# Nanobody mutations against a Pseudomonas WGR domain-containing protein

The target is a WGR domain-containing protein from the Pseudomonas syringae group, possibly a single domain of it.

Target sequence: MNAPLRFNDALLIAGHAFEPFQCVAWAPQDGNGELSLTVIDRTSNRIGRKQIPSSTYSDKRQLASALEQARAEISNEGYDLEPWTMPA

Starting nanobody (VHH): QVQLQESGGGLVQAGGSLRLSCTYSGQTSSILMLGWFRQAPGKERETVATINAIVGMTQYADAVKGRFTISRDNAKDTVYLEMNSLKPEDTAVYYCASWTLTPDNDVEINWGQGTQVTVSS

This is the structural model for those sequences.
Amino acid sequence: MNAPLRFNDALLIAGHAFEPFQCVAWAPQDGNGELSLTVIDRTSNRIGRKQIPSSTYSDKRQLASALEQARAEISNEGYDLEPWTMPA
Amino acid sequence: QVQLQESGGGLVQAGGSLRLSCTYSGQTSSILMLGWFRQAPGKERETVATINAIVGMTQYADAVKGRFTISRDNAKDTVYLEMNSLKPEDTAVYYCASWTLTPDNDVEINWGQGTQVTVSS
């Protein structure tokens, strides 16, 4: 339906999905174009990790689902995330 | 490893401005994100601002939004924190940090030594 998301598009979207916490996102050096991310709390502790294949992050609906799942995992650990919705 | 060196701290009156600089060196191609943290006496170090090294996305702590700006000059291997409308509660040691990719496809944080910012009323 929509044009596929490129890696940098998905990286930008993922970067805003975990506020107020910081998200470090990258492409692994030996990877196959997947998006890796680590979510960091206010005091630099790692509170979440995810690896998202290109088949997933290139589709807005699938990327949204993967990010919502990662958000739920962080919330289940007791962290308070700000509300987030997938950008248009 | 990445080495970080802050400069630009000092004493300033409330309402004033400062610009902090942080030069980075070493394995700089492994840098994923750069940022500024601060630590006031008796408090934990806290995030102030970050900039993603790949796409340039910035994020700010609520306490500094609209007053502080993070920016990067790749030609000078330098990240800046422009601090405006400073308040006494901004008094802290400010640390530059980098998140770097490890060979294990993981992330580690590297810290500078810090620069003192003191805002008098």

The target site spans a helical stretch from F7 to H16, strands carrying Q22, V24, W26, I40 and R49, and loops bearing P28, Q29, R42 and R46. Numbering runs sequentially along each chain, with no antibody scheme.

All structures and binding outcomes here are computed; none is measured. Each variant is built on and compared with the baseline, the best design so far. Mutations are always in the binder.

## L101→I

What does L101→I do in CDR3? Predicted affinity is essentially unchanged, and the baseline stays. Leucine lies against target W26 and Q29, whereas isoleucine, which branches closer to the backbone, keeps only W26. The Q29 contact appears to matter little.

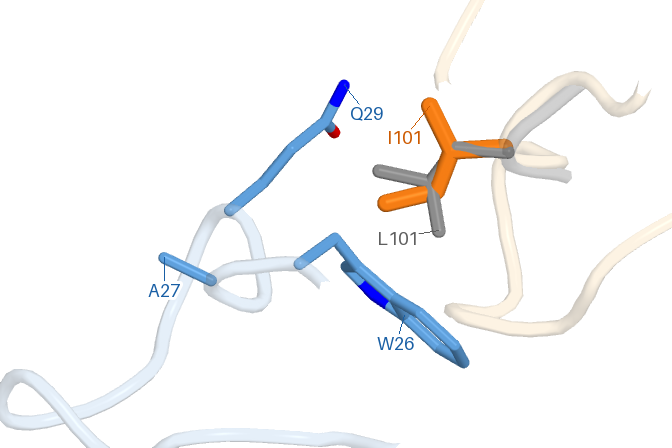
L101→I beside target W26, A27 and Q29, with the old side chain gray, the new one orange and target residues blue. In every panel, a dashed line is a polar contact in that particular model; the discussion ignores those that don't recur across predictions.

## M57→E and N105→Q

How does M57→E in CDR2 fare with N105→Q in CDR3? The modelled interface deteriorates, so neither is kept. Methionine covers target L12, G15 and H16; glutamate retains L12 and hydrogen-bonds to H16. Q105 loses asparagine's hydrogen bond to target W26 and only grazes P28. Binder Q59 gains contact with H16, but framework F37 and T47 lose their hold on target S44 and the R42 backbone. Either mutation could be responsible.

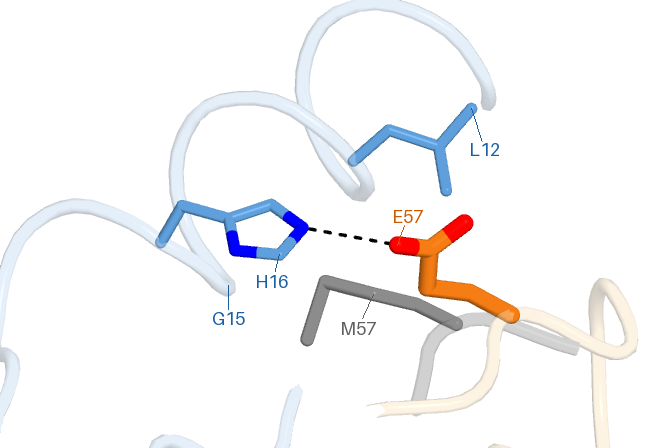
M57→E with target L12, G15 and H16.

## T50→L and I109→L

What follows from T50→L in CDR2 plus I109→L in CDR3? Predicted affinity falls, and the pair is dropped. L50 still touches target Q22 but cannot make threonine's hydrogen bond to it, and binder T47 loses its Q22 contact too. Position 109 only brushes target S44 with either residue. The missing hydrogen bond is a plausible cause, though the mutations are not separated.

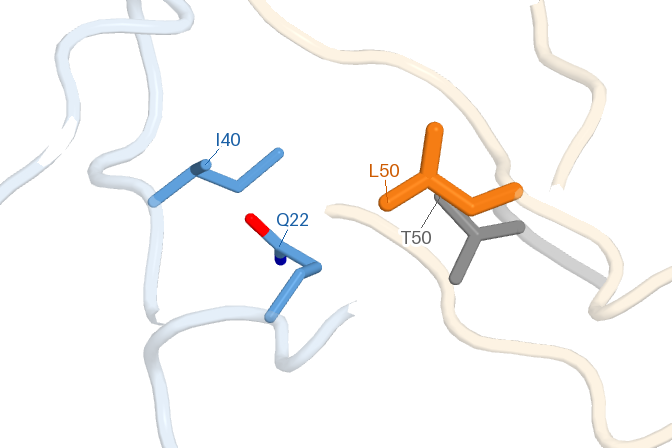
T50→L with target Q22 and I40.

## T50→D

And T50→D alone? The modelled interface holds level, leaving the baseline in place. Like threonine, aspartate both touches target Q22 and hydrogen-bonds to it. Binder T47 trades a hydrogen bond to the target R42 backbone for packing against that residue. Together with the leucine variant, this suggests that position 50 suits a small polar partner for the Q22 amide.

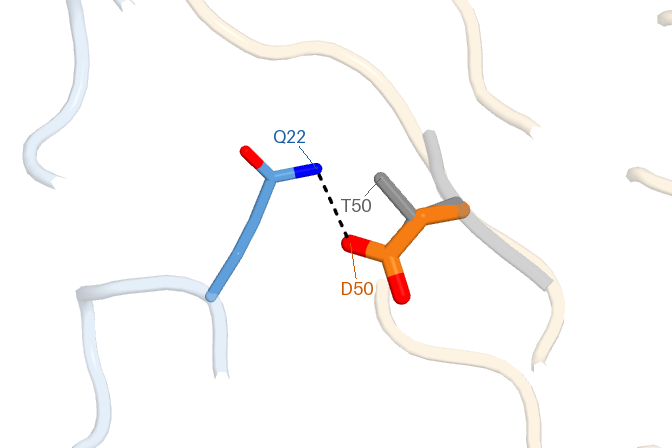
T50→D beside target Q22.

## L32→E and I54→G

What happens with L32→E in CDR1 and I54→G in CDR2? Predicted affinity hardly moves, and neither is adopted. E32 keeps leucine's contact with target W26 but not V24, while glycine gives up isoleucine's packing against L11 and W26. New hydrogen bonds run from binder N52 and Q59 to the target backbone at A25 and C23 respectively, perhaps offsetting the lost nonpolar contact.

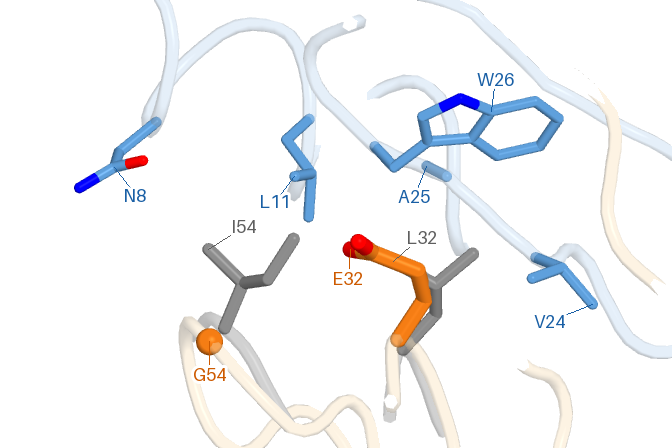
L32→E and I54→G with target N8, L11, V24, A25 and W26.

## V107→D

How does CDR3 respond to V107→D? There is no clear change in predicted affinity, so valine stays. Aspartate leaves valine's partner, target W26, to hydrogen-bond with T38 and form salt bridges with R46 and R49; its backbone also bonds to R46. However, binder D106 loses its own salt bridge to R46. The neighboring acids may be sharing the same arginines, with little net gain.

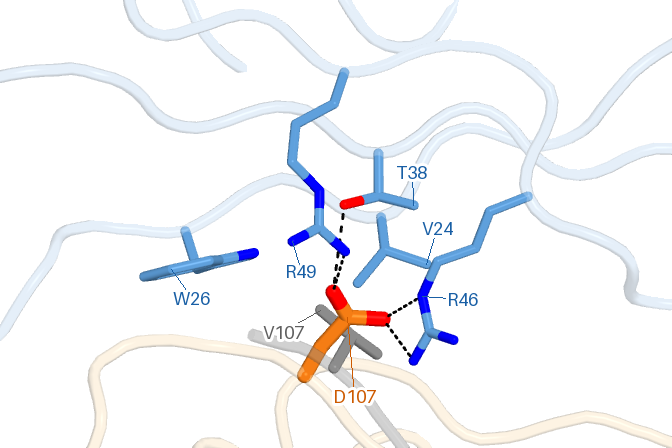
V107→D among target V24, W26, T38, R46 and R49.

## V107→R

What about V107→R? Predicted affinity falls sharply, and the variant is discarded. Valine rests against target W26, but the arginine variant has no reliable pose from which to read contacts. Since aspartate is tolerated here, a likely explanation is that a long, positive side chain fits poorly near target R46 and R49.

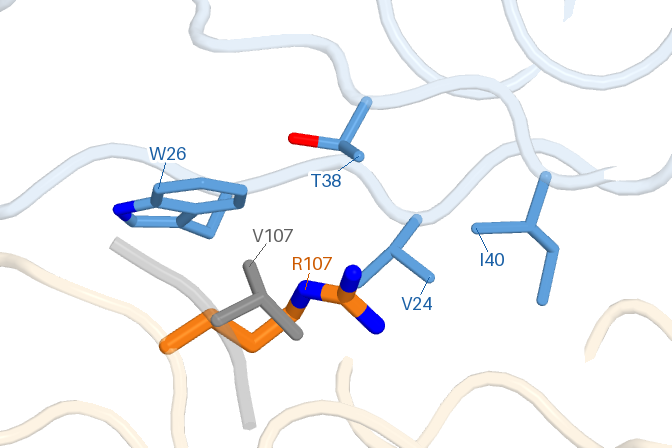
V107→R with target V24, W26, T38 and I40.

## I54→S and N105→W

Where do I54→S in CDR2 and N105→W in CDR3 lead? The modelled interface deteriorates, and the baseline stands. Serine makes no lasting contact in place of isoleucine's packing against target L11 and W26. Tryptophan rests on P28 but lacks asparagine's hydrogen bond to W26. The earlier glycine variant tolerates a shortened position 54, which casts suspicion on W105, although that variant also carries another mutation.

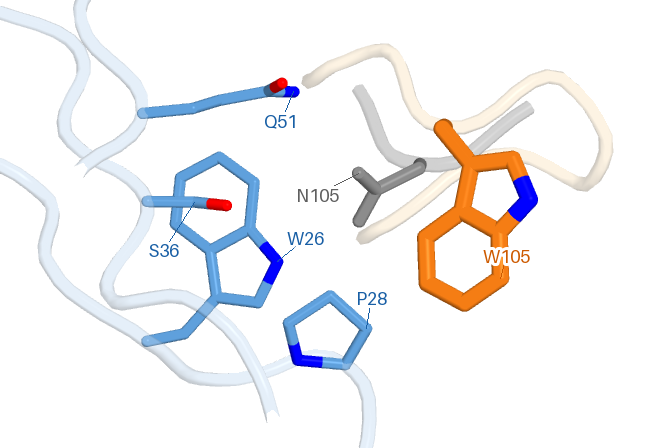
N105→W with target W26, P28, S36 and Q51.

## W99→S

What is the effect of W99→S in CDR3? Predicted affinity falls, so tryptophan is retained. Its broad ring lies against target V24, and with serine the complex cannot be placed with confidence. A small hydroxyl side chain probably leaves this nonpolar surface uncovered or the loop poorly supported.

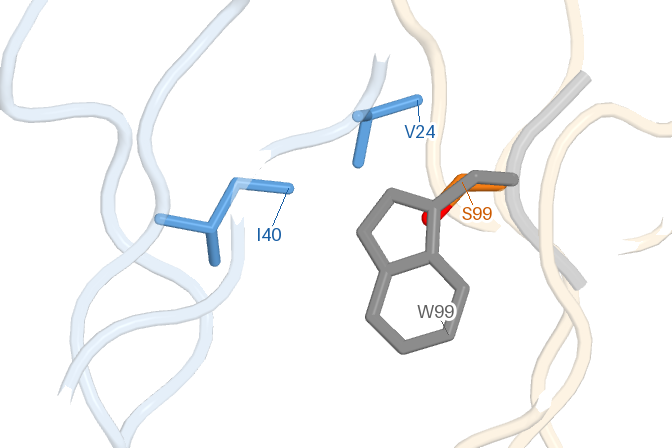
W99→S near target V24 and I40.

## M33→V

Does M33→V in CDR1 make a difference? The modelled interface is about as good as before, and the baseline is unchanged. Valine touches target V24 just as methionine does, although binder I54 slips away from target W26. A shorter hydrophobic side chain seems sufficient here.

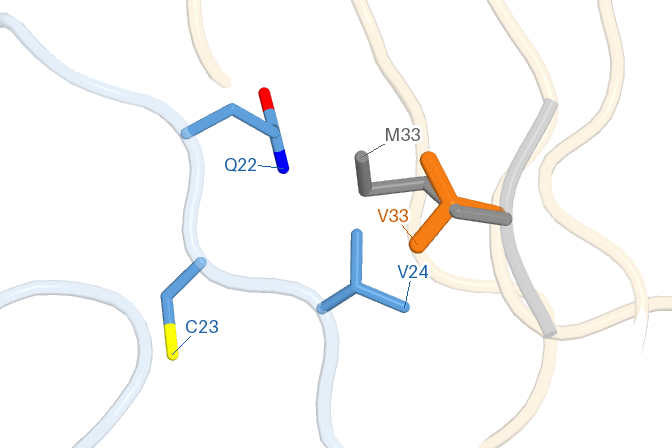
M33→V with target Q22, C23 and V24.

## L32→W and V55→M

What comes of L32→W in CDR1 with V55→M in CDR2? Predicted affinity falls steeply, and both are set aside. In the baseline, L32 meets target V24 and W26, while V55 nestles against N8, L11 and L12 on the helix. The variant yields no trustworthy pose. Both replacements are larger, so crowding is plausible at either position.

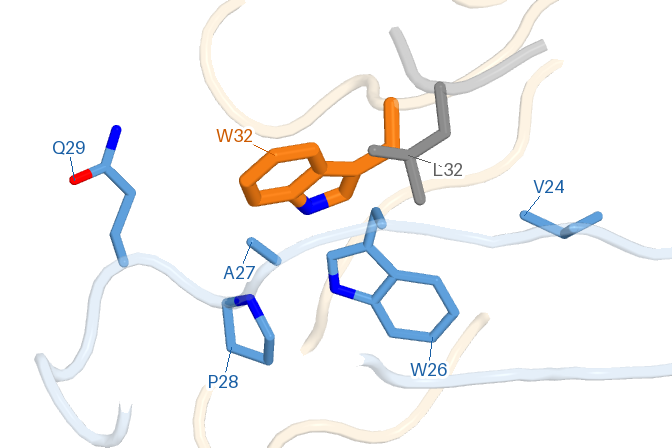
L32→W with target V24, W26, A27, P28 and Q29.

## D106→Y

How does D106→Y play out in CDR3? The modelled interface deteriorates, and aspartate remains. D106 forms salt bridges with target R46 and R49, whereas tyrosine merely lies against R49. An aromatic ring can pack along an arginine, but here that apparently does not replace the attraction of opposite charges.

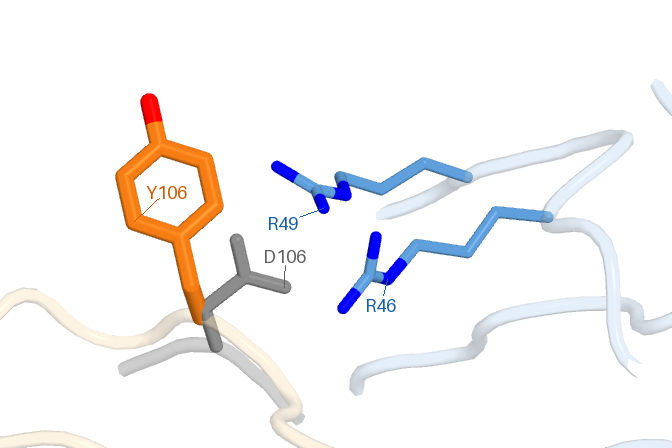
D106→Y beside target R46 and R49.

## L32→Y and V55→F

What if L32→Y in CDR1 accompanies V55→F in CDR2? A large fall in predicted affinity rules the pair out. No dependable pose emerges to show what becomes of leucine's contacts with target V24 and W26, or valine's with the helix. Rigid rings may be hard to accommodate, but this variant again leaves open which position is sensitive.

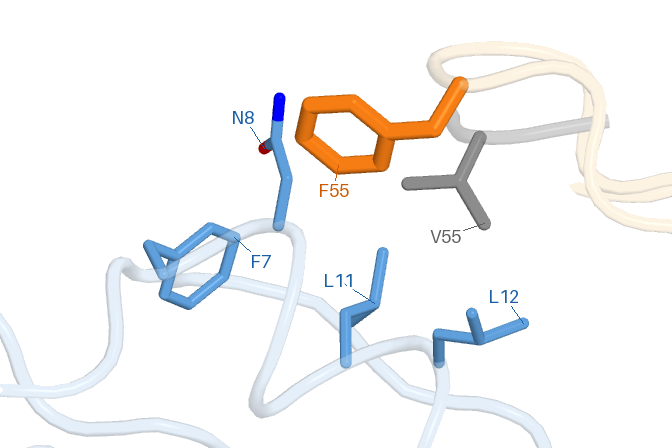
V55→F with target F7, N8, L11 and L12.

## W99→L

What does W99→L do in CDR3? Predicted affinity falls heavily, and the baseline is kept. Tryptophan's contact with target V24 gives way to an uncertain pose, as with serine. Hydrophobicity alone therefore seems insufficient, and the ring's size and flat shape probably matter. The contacts do not explain why leucine fares worse than serine.

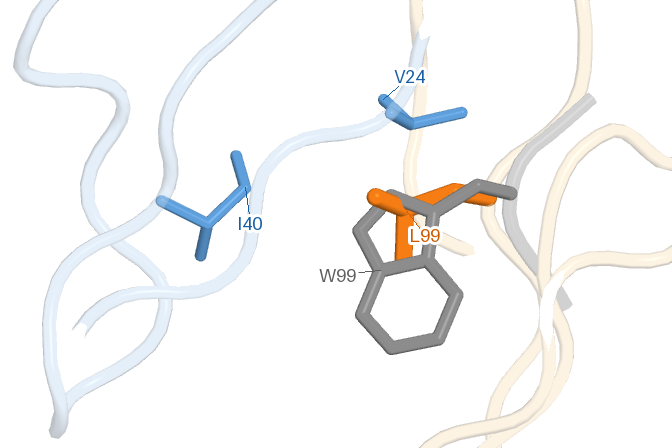
W99→L near target V24 and I40.

## N105→W

How does N105→W behave by itself? Predicted affinity falls, so it is not carried forward. Asparagine hydrogen-bonds to target W26 and touches P28; tryptophan only skims W26. This mutation alone could thus account for the decline seen alongside I54→S. With the glutamine variant, it suggests that this CDR3 position prefers a short polar side chain.

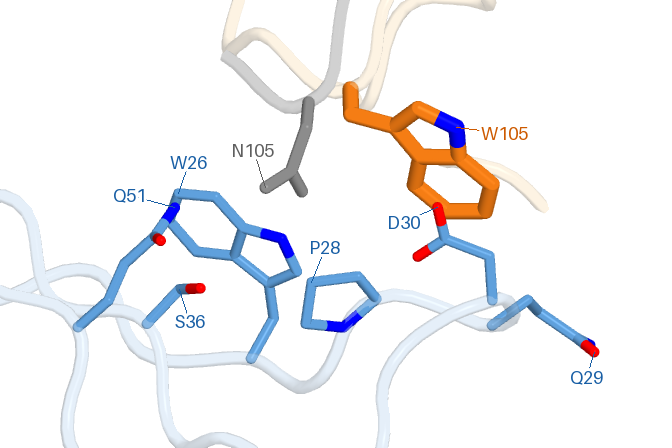
N105→W with target W26, P28, Q29, D30, S36 and Q51.

## L32→R

What happens with L32→R in CDR1? Predicted affinity rises, and this variant becomes the baseline. Arginine keeps leucine's contact with target W26 and releases V24. Binder M33 now touches target C23, and binder N52 hydrogen-bonds to the A25 backbone.

Arginine's long chain and flat, charged tip can suit a tryptophan ring, which may help. The N52 bond is not a full explanation, since it also appears in the L32→E and I54→G variant without a net gain.

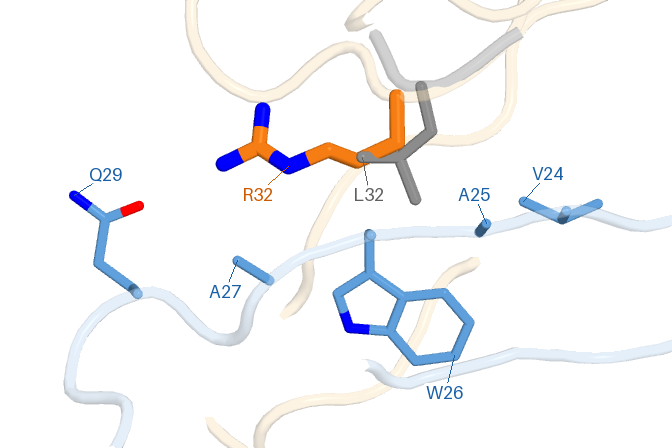
L32→R with target V24, A25, W26, A27 and Q29.

## Q59→T

How does Q59→T in CDR2 compare? The modelled interface deteriorates, so the R32 baseline keeps its glutamine. In that baseline, Q59 hydrogen-bonds to the target backbone at G15, F21 and C23 and lies against Q22. Threonine only grazes Q22, and binder M33 loses target C23. Threonine is polar too, but is probably too short to reach those backbone groups.

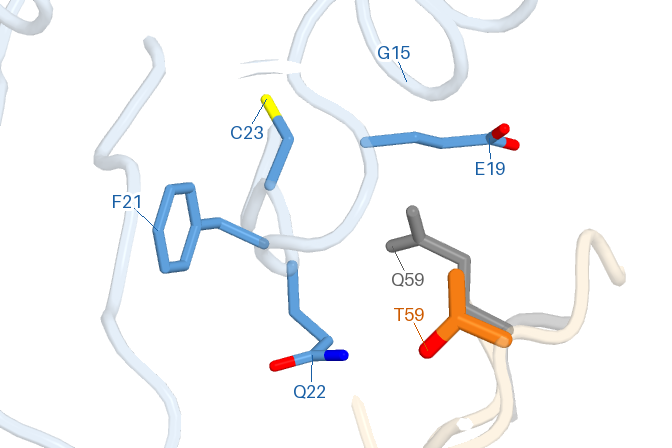
Q59→T with target G15, E19, F21, Q22 and C23.

## I54→R and N105→D

What results from I54→R in CDR2 together with N105→D in CDR3? Predicted affinity rises strongly, and both enter the baseline. Position 54 shifts from target L11 and W26 to the helix's early residues, where arginine lies against F7 and hydrogen-bonds to N8. N105 in the R32 baseline simply touches target P28; D105 keeps that contact and adds a hydrogen bond from its backbone to R49.

Aspartate preserves asparagine's compact shape, and its charge may suit the nearby arginines, though it makes no salt bridge. Neither mutation is tested alone, so the credit belongs to the pair.

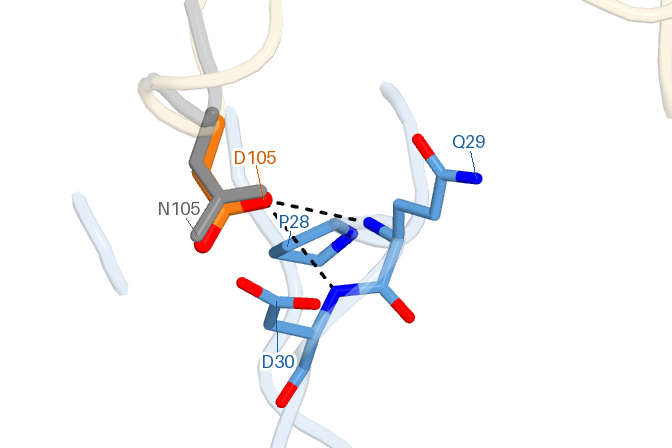
N105→D with target P28, Q29 and D30.

## What this target wants from a binder

The best design carries L32→R, I54→R and N105→D. Its interface is modelled with confidence, and its predicted affinity is far above that of the start.

Final sequence: QVQLQESGGGLVQAGGSLRLSCTYSGQTSSIRMLGWFRQAPGKERETVATINARVGMTQYADAVKGRFTISRDNAKDTVYLEMNSLKPEDTAVYYCASWTLTPDDDVEINWGQGTQVTVSS

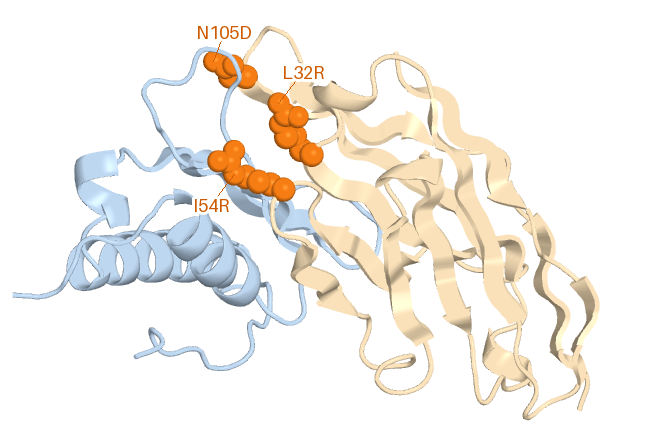
The whole final complex, with the target pale blue, the binder pale orange and side chains that differ from the start as orange spheres.

On the target's strands, the predictions favor a large aromatic at binder position 99, where tryptophan covers V24 and I40 in the final model. They also favor arginine at 32 against target W26 and a small polar residue at 50 facing Q22. Binder positions 33 and 101 tolerate conservative hydrophobic swaps.

Along the helix, the favored design sets binder V55 and M57 against target L12 and its neighbors, with R54 reaching F7 and N8. Binder Q59 supplies a long amide for the target backbone. Near target R46 and R49, the predictions favor an acid at binder 106, valine or aspartate at 107, and a short polar residue at 105, where aspartate succeeds in combination with R54. Framework F37, E44, E46, T47 and W111 complete the interface along target R42 to S44, though none is mutated here.

The predictions argue against shrinking binder W99 or Q59, replacing the charge of D106 with a ring, and placing arginine at 107 or tryptophan at 105. Aromatics at 32 with larger residues at 55, M57→E with N105→Q, and T50→L with I109→L are also disfavored, but are only tested as pairs.